Designing a minibinder against a bacterial formyl transferase domain protein

The binder covered a β-strand near the start of the target chain and the face of a neighbouring helix, a largely hydrophobic surface with charged residues along its rim. The target was a bacterial formyl transferase N-terminal domain-containing protein, and the binder was a 70-residue miniprotein. Nothing here was measured: all structures and effects on binding were computed.

Target sequence: MNSYDFVFLLSCQEIIKKEHLRLNRHNLVVHASALPQGKGWSPLTWQILEGKSRIPVTLFEAAEHVDAGRIYLQEELSFDGTELIDELRAAVGEATCSLCLAFMRDYPHILQKARAQEGAESFYPRRRPEDSRLDLDQTLRAQINLLRVVDNERYPAFFDWKGKRYRLLIQKDESSPE

Starting binder sequence: MRRRIRVSSLRELLRVLRAALARGLSVVVYFRREDDPSIELEIRGPDGNVVTVSLELPPNFSFEPALEAE

Co-folded model of the target and the binder:
Amino acid sequence: MNSYDFVFLLSCQEIIKKEHLRLNRHNLVVHASALPQGKGWSPLTWQILEGKSRIPVTLFEAAEHVDAGRIYLQEELSFDGTELIDELRAAVGEATCSLCLAFMRDYPHILQKARAQEGAESFYPRRRPEDSRLDLDQTLRAQINLLRVVDNERYPAFFDWKGKRYRLLIQKDESSPE
Amino acid sequence: MRRRIRVSSLRELLRVLRAALARGLSVVVYFRREDDPSIELEIRGPDGNVVTVSLELPPNFSFEPALEAE
């Protein structure tokens, strides 16, 4: 009893081995890019760093090659440039839930809508905590998109000054919506 | 460390899924229609701890359109 009709792999970092793919009817992944563009790590983060305001979110079949399977569904998110990481993740999470439900509702008819990925590939590398370093010689405006994607808890923005390291914690100055 | 939590509705399950994804956590969603129909979330926490959240589905279960706008 180790097989399932669908398995959705959401924000998973491990490559799925071929023998594990065969346990389920469908192994599905959601990735926040217009595949085959933006394969690899942290596609939401990289696209915000690149200054993009429209972020595609793609549901596709897992394959042995990273981010290479057939596409079933795609949704596009629009951001106004003010969102911080929690808001960005929440929006992608909502789109992810919507895509997973849409796949389950339209099964098996959705299988006829599968499309091969076409066009040029691009890859985003893994980010590291040191990528959250602020440059003291640049304006906040020049670095606002970095500040939007840092995580105050896990990989905060930081800078060094006179041999000391300082964390910069960013949050909006407004009443909590909750 | 592994914990198991049972929920009683798709709405509750989705709320947990949204919360985990909003925190940037990895989630695996398992769906089975035959033999004890169910949806399970396997959520890997920041400490590497795993929480399993499960929903048993009734035979007449349908995905409620009210959870998504028509």

In the starting model, the binder's second strand paired with the target strand through backbone hydrogen bonds from V27, V29 and F31. Its first helix lay against the target helix, and binder F63 reached that helix from a loop. Each variant was made from the baseline, the best design up to that point, and its substitutions were kept only if predicted binding improved.

Bearing the R18D and L25M substitutions, the binder was predicted to bind the target less strongly. Binder R18, in the first helix, had rested against target E94 and formed a salt bridge with it, whereas D18 only hydrogen-bonded to its backbone. Binder loop position 25 grazed the target with either side chain, so the lost charge pairing was the likelier cause.

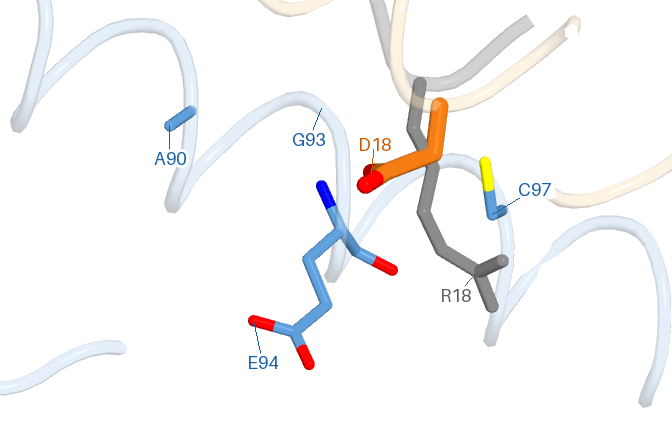
R18D near target A90, G93, E94 and C97, with the old side chain gray, the new one orange and target residues blue. Each close-up shows one of several predicted models, with close polar atoms joined by dashes; the discussion ignores those that don't recur across predictions.

When L17H and E68Q were introduced into the baseline, predicted binding declined sharply. Binder L17 had lain against target C97, and H17 touched both C97 and target L10, while binder position 68 made no lasting contact in either form. A polar ring was probably a poor fit for this nonpolar spot, despite the added contact.

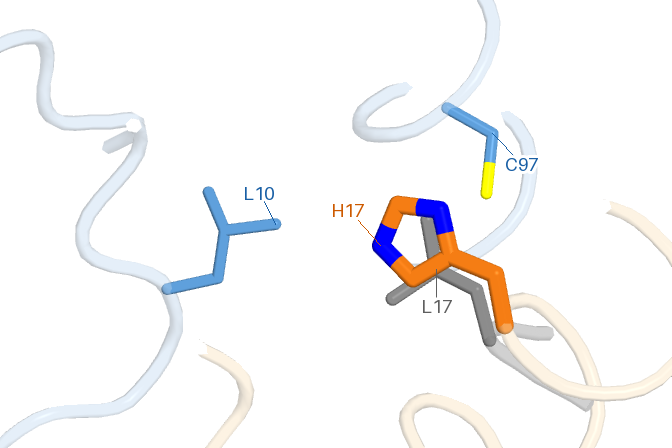
L17H beside target L10 and C97.

With Y30R and F63I, the modelled binder held the target more firmly, and this variant became the baseline. On the binder strand, R30 kept the tyrosine's contact with target Y4 but gave up target V7. Binder I63 covered target L101, M104 and R105, as the phenylalanine had. Elsewhere, binder R33 settled against target D5, and binder E64 gained a salt bridge to target R105. These new contacts may have helped, but neither substitution could be credited alone.

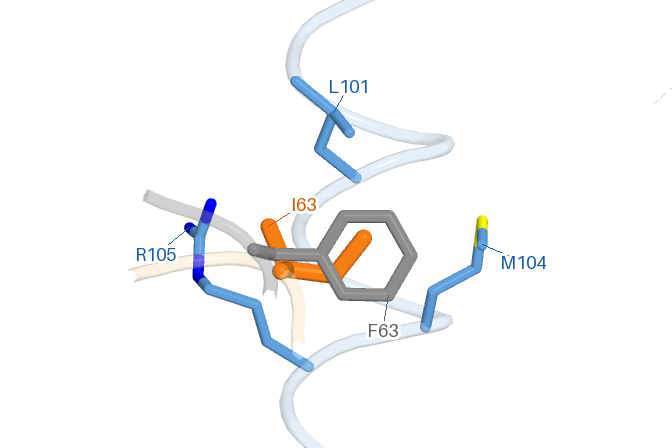
F63I with target L101, M104 and R105.

The predicted affinity conferred by S26L and R32N trailed that of the baseline by a wide margin. Binder L26 still touched target C12 but lacked the hydroxyl that had bonded to the backbone of target S11. Further along the strand, N32 leaned on target Y4, which R32 had only brushed. Binder E64 lost its salt bridge, and binder E34 came near the like-charged target D5. Several polar penalties may have added up.

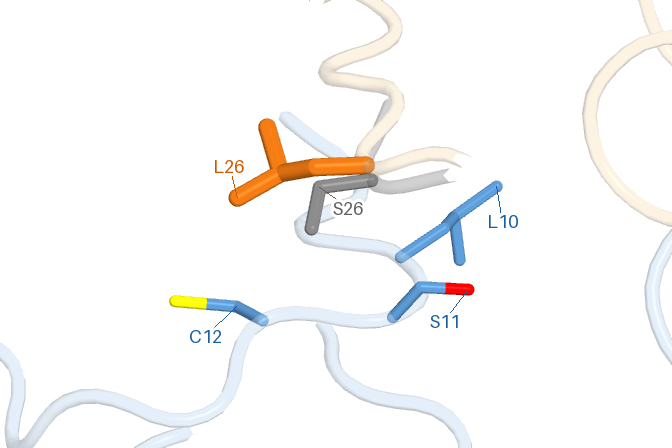
S26L next to target L10, S11 and C12.

Bearing G24Y and F31H, the binder was predicted to bind with essentially unchanged strength. Binder loop residue Y24 lay against target R89, which the glycine had scarcely reached. H31 retained the backbone bonds to target D5 and F6 and the packing against target F6 and M104. Any gain may have been offset as binder S26 left target C12 and binder E64 lost its salt bridge.

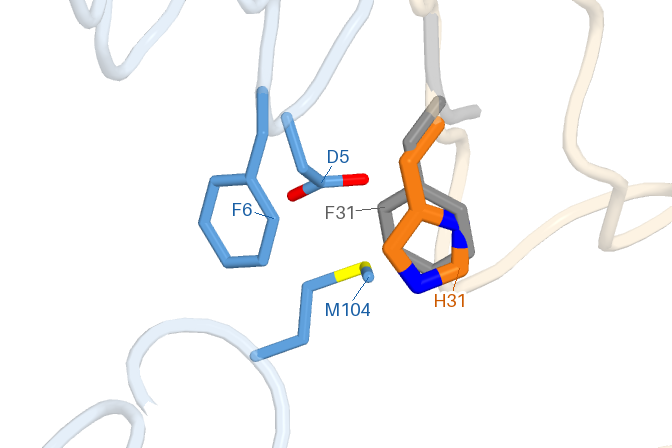
F31H among target D5, F6 and M104.

When L21D and F31L were introduced, computed binding fell steeply. Binder L21 had nestled against target L10, G93 and T96. D21 kept only G93 of these and hydrogen-bonded to target S11. Since binder L31 preserved the strand pairing and most of the packing, the likely cost was putting a carboxylate where leucine had covered a mostly nonpolar patch.

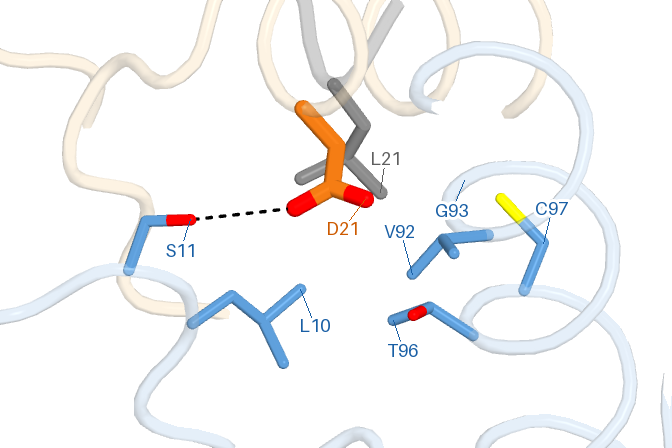
L21D with target L10, S11, V92, G93, T96 and C97.

With V29I and R30F, the binder was predicted to hold the target less firmly. Both strand residues touched more of the target: I29 added L10 to F8, and F30 added V7 to Y4. However, binder S26 lost its contact with target C12, and binder E64 its salt bridge. The same losses had been tolerated with G24Y and F31H, so the contacts did not fully explain the decline.

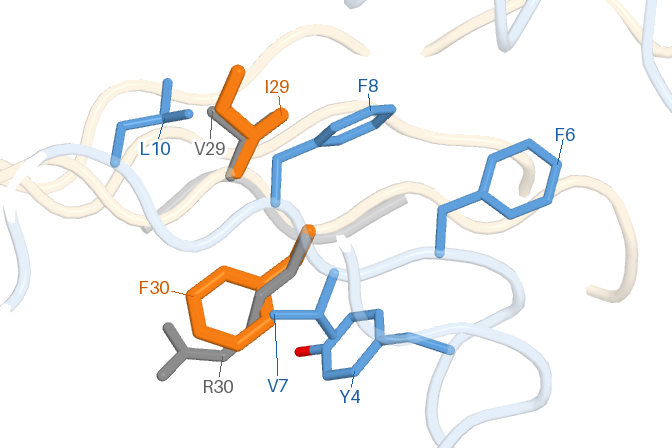
V29I and R30F alongside target Y4, F6, V7, F8 and L10.

The expected affinity with L25Y and R30H roughly equalled that of the baseline. Binder Y25 only skimmed the target, as the leucine had, and H30 touched target V7 as well as Y4. Regaining V7 from binder position 30 apparently offered little.

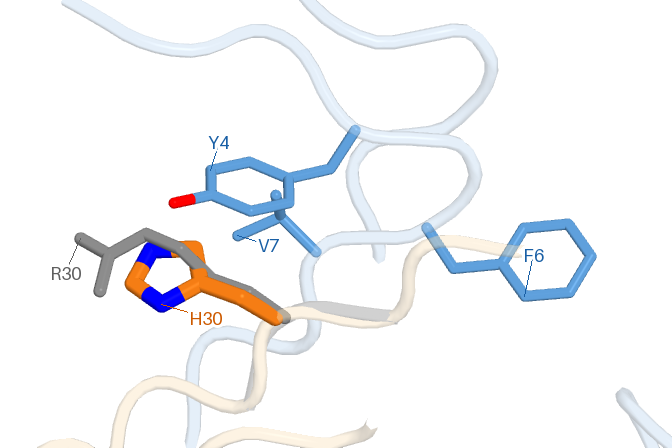
R30H near target Y4, F6 and V7.

Bearing S26V and R33I, the binder bound about as strongly as before in the prediction. Binder V26 lost the hydrogen bond to target S11. I33 gave up a salt bridge to target D5 but kept the backbone bond, added contact with target F6 and removed a positive charge from beside target R25. New salt bridges joined binder E34 to target R25 and binder R44 to target E14, perhaps balancing the losses. The missing serine bond alone therefore seemed unlikely to explain the drop with S26L and R32N.

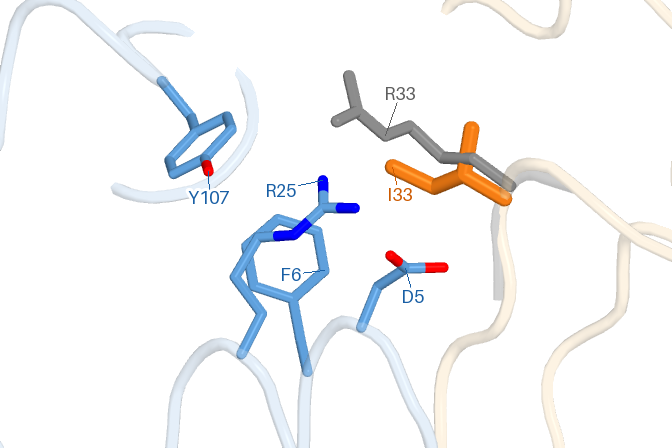
R33I with target D5, F6, R25 and Y107.

When L25M and V28T were introduced, predicted binding held steady. Binder V28 had sat against target L9, whereas the similarly shaped but more polar T28 made only glancing contacts. Binder M25 remained peripheral, and binder L17 picked up target L10. The tolerance of L25M here supported R18D as the source of the earlier decline.

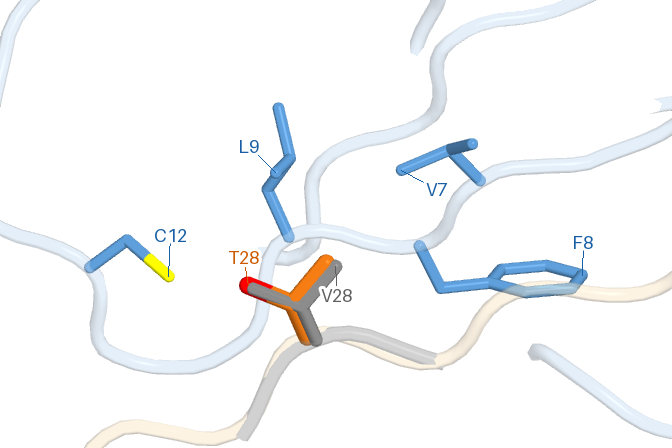
V28T beside target V7, F8, L9 and C12.

With L17R and R33H, the binder was expected to hold the target far less firmly. The complex could not be modelled reliably, so no new contacts could be read. Binder position 33 had already accepted isoleucine, while histidine at 17 had accompanied a large loss. Suspicion thus fell on placing a long, charged side chain where L17 had met target C97.

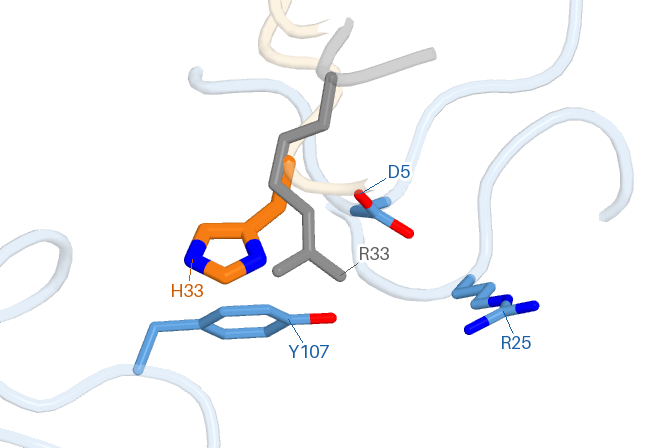
R33H with target D5, R25 and Y107.

The predicted affinity conferred by F31V and E64P exceeded that of the baseline, and both were carried forward. Binder V31 kept the backbone bonds to target D5 and F6 and still fitted against target F6 and M104. P64 exchanged the salt bridge with target R105 for a backbone hydrogen bond, and binder R33 gained contact with target F6. Valine suits β-strands and proline stiffens loops, so either might have steadied the bound shape, but their effects were not separated.

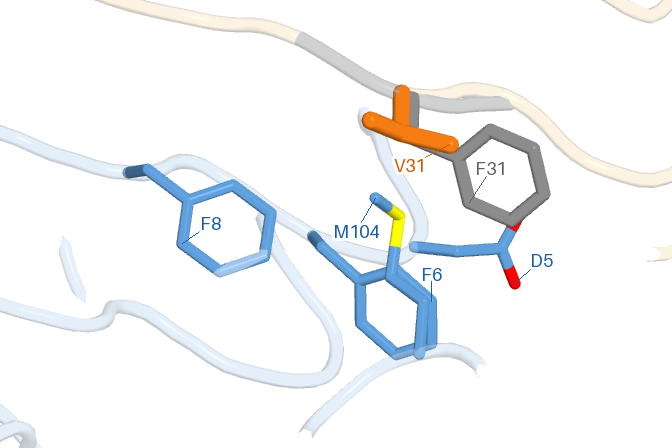
F31V among target D5, F6, F8 and M104.

Bearing V29M and R33L, the binder was predicted to bind about as strongly as the new baseline. Binder M29 kept valine's backbone pairing and packing with target F8 and also reached target C100. L33 stayed against target D5 and F6, shedding both the contact with target Y107 and the like charge near target R25. The longer reach at 29 brought no evident benefit.

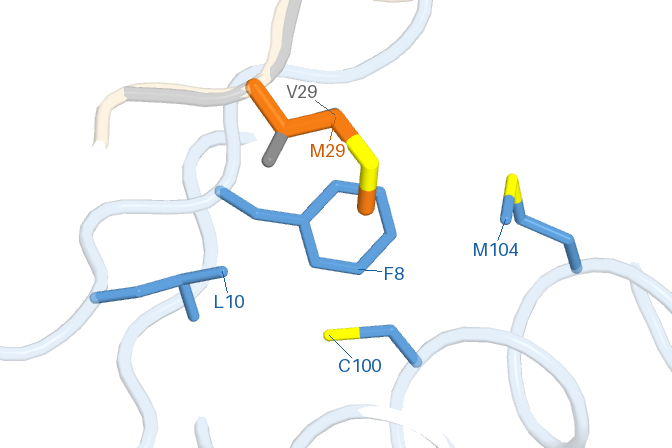
V29M with target F8, L10, C100 and M104.

When R33L was introduced with L67M, computed binding again held steady. Binder L33 made the same trade as before, and binder loop position 67 had no persistent contact either way. Arginine seemed dispensable at 33, plausibly because the bond to target D5 that persisted came from the backbone.

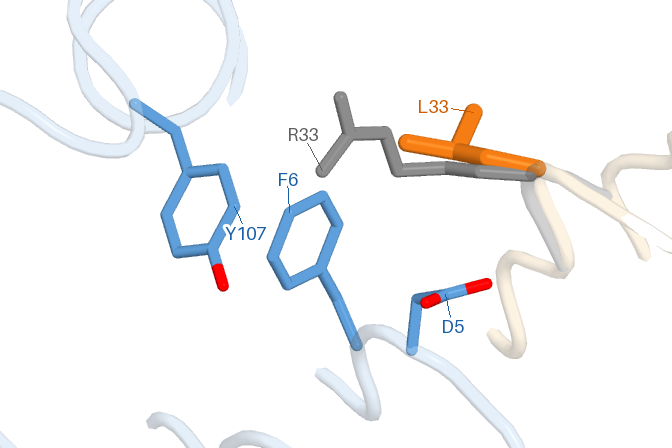
R33L near target D5, F6 and Y107.

With R18E and A69K, the modelled binder held the target about as firmly. Binder E18 lost the salt bridge to target E94 and lay against target C97 instead, while K69, near the binder's C-terminus, took over the pairing with E94. This replacement could explain why an acid at 18 was tolerated here but not in the R18D variant, although the side chain and the baseline also differed.

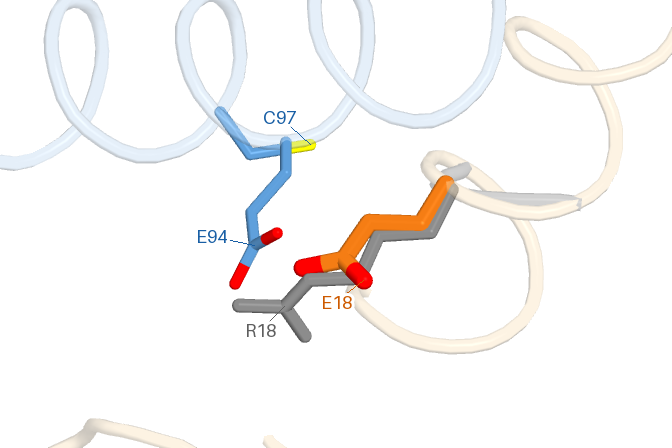
R18E beside target E94 and C97.

The expected affinity with T52D and E68A was close to that of the baseline. Binder position 52, on the fourth strand, did not engage the target before or after. Binder A68 just brushed target L101 and R105, where the glutamate had made no stable contact, so the interface changed little.

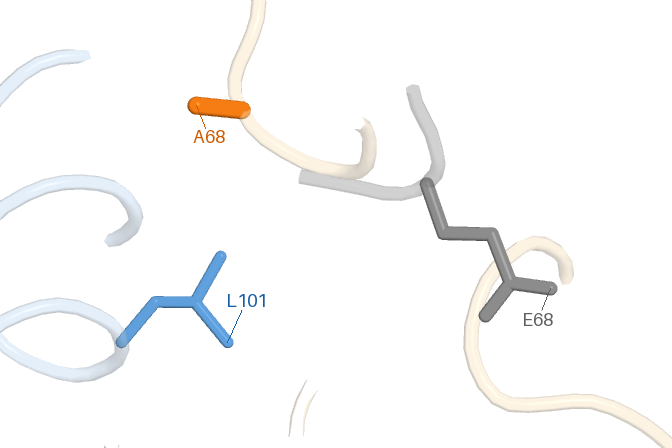
E68A near target L101, with the old binder superimposed on the new pose.

Bearing R44H and L67M, the binder was predicted to bind with much the same strength. Neither binder position 44, on the third strand, nor loop position 67 kept contact with the target in either form, which fitted the neutral result.

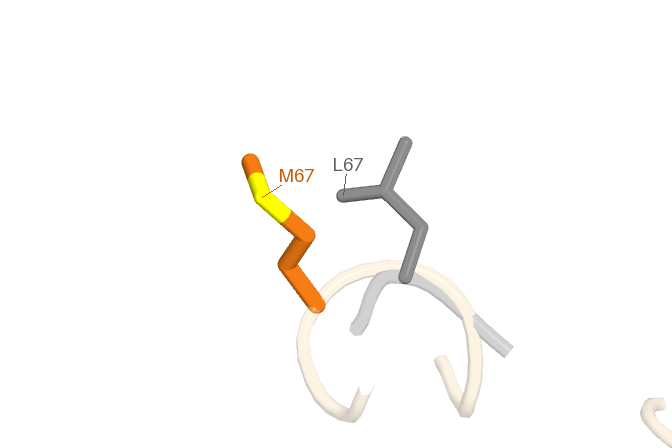
L67M, with no target residue near enough to be drawn.

The best design overall carried Y30R, F31V, F63I and E64P. It was predicted to bind more strongly than the starting binder, and its interface was modelled with confidence.

Final binder sequence: MRRRIRVSSLRELLRVLRAALARGLSVVVRVRREDDPSIELEIRGPDGNVVTVSLELPPNFSIPPALEAE

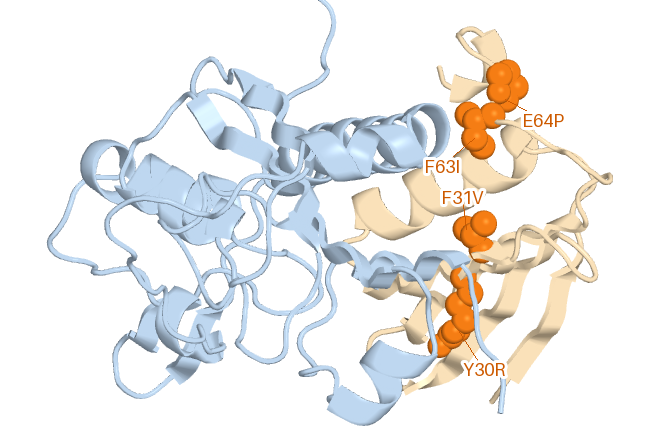
The whole final complex, with the target pale blue, the binder pale orange and side chains that differ from the start as orange spheres.

The predictions favored a binder that paired its strand with the target's through the backbones of positions 27, 29 and 31, and laid a hydrophobic helix face beside it. Leucines at binder positions 17 and 21, facing target C97 and the patch of target L10, G93 and T96, appeared most important: every variant with a polar or charged residue at either fared far worse. Valine sufficed at binder positions 29 and 31, and aromatic residues at 30 showed no advantage over arginine. In the binder loop, the best design used a hydrophobic residue at 63 against target L101, M104 and R105, followed by proline.

At the rim, the predictions favored keeping a positive partner for target E94, from binder position 18 or possibly 69, and avoiding the combination of S26L and R32N. Binder position 33 accepted arginine or an aliphatic side chain, each preserving its backbone bond to target D5. Variants with changes at binder positions 25, 44, 52, 67 and 68 brought no predicted gain, and touching more of the target did not by itself make a better design.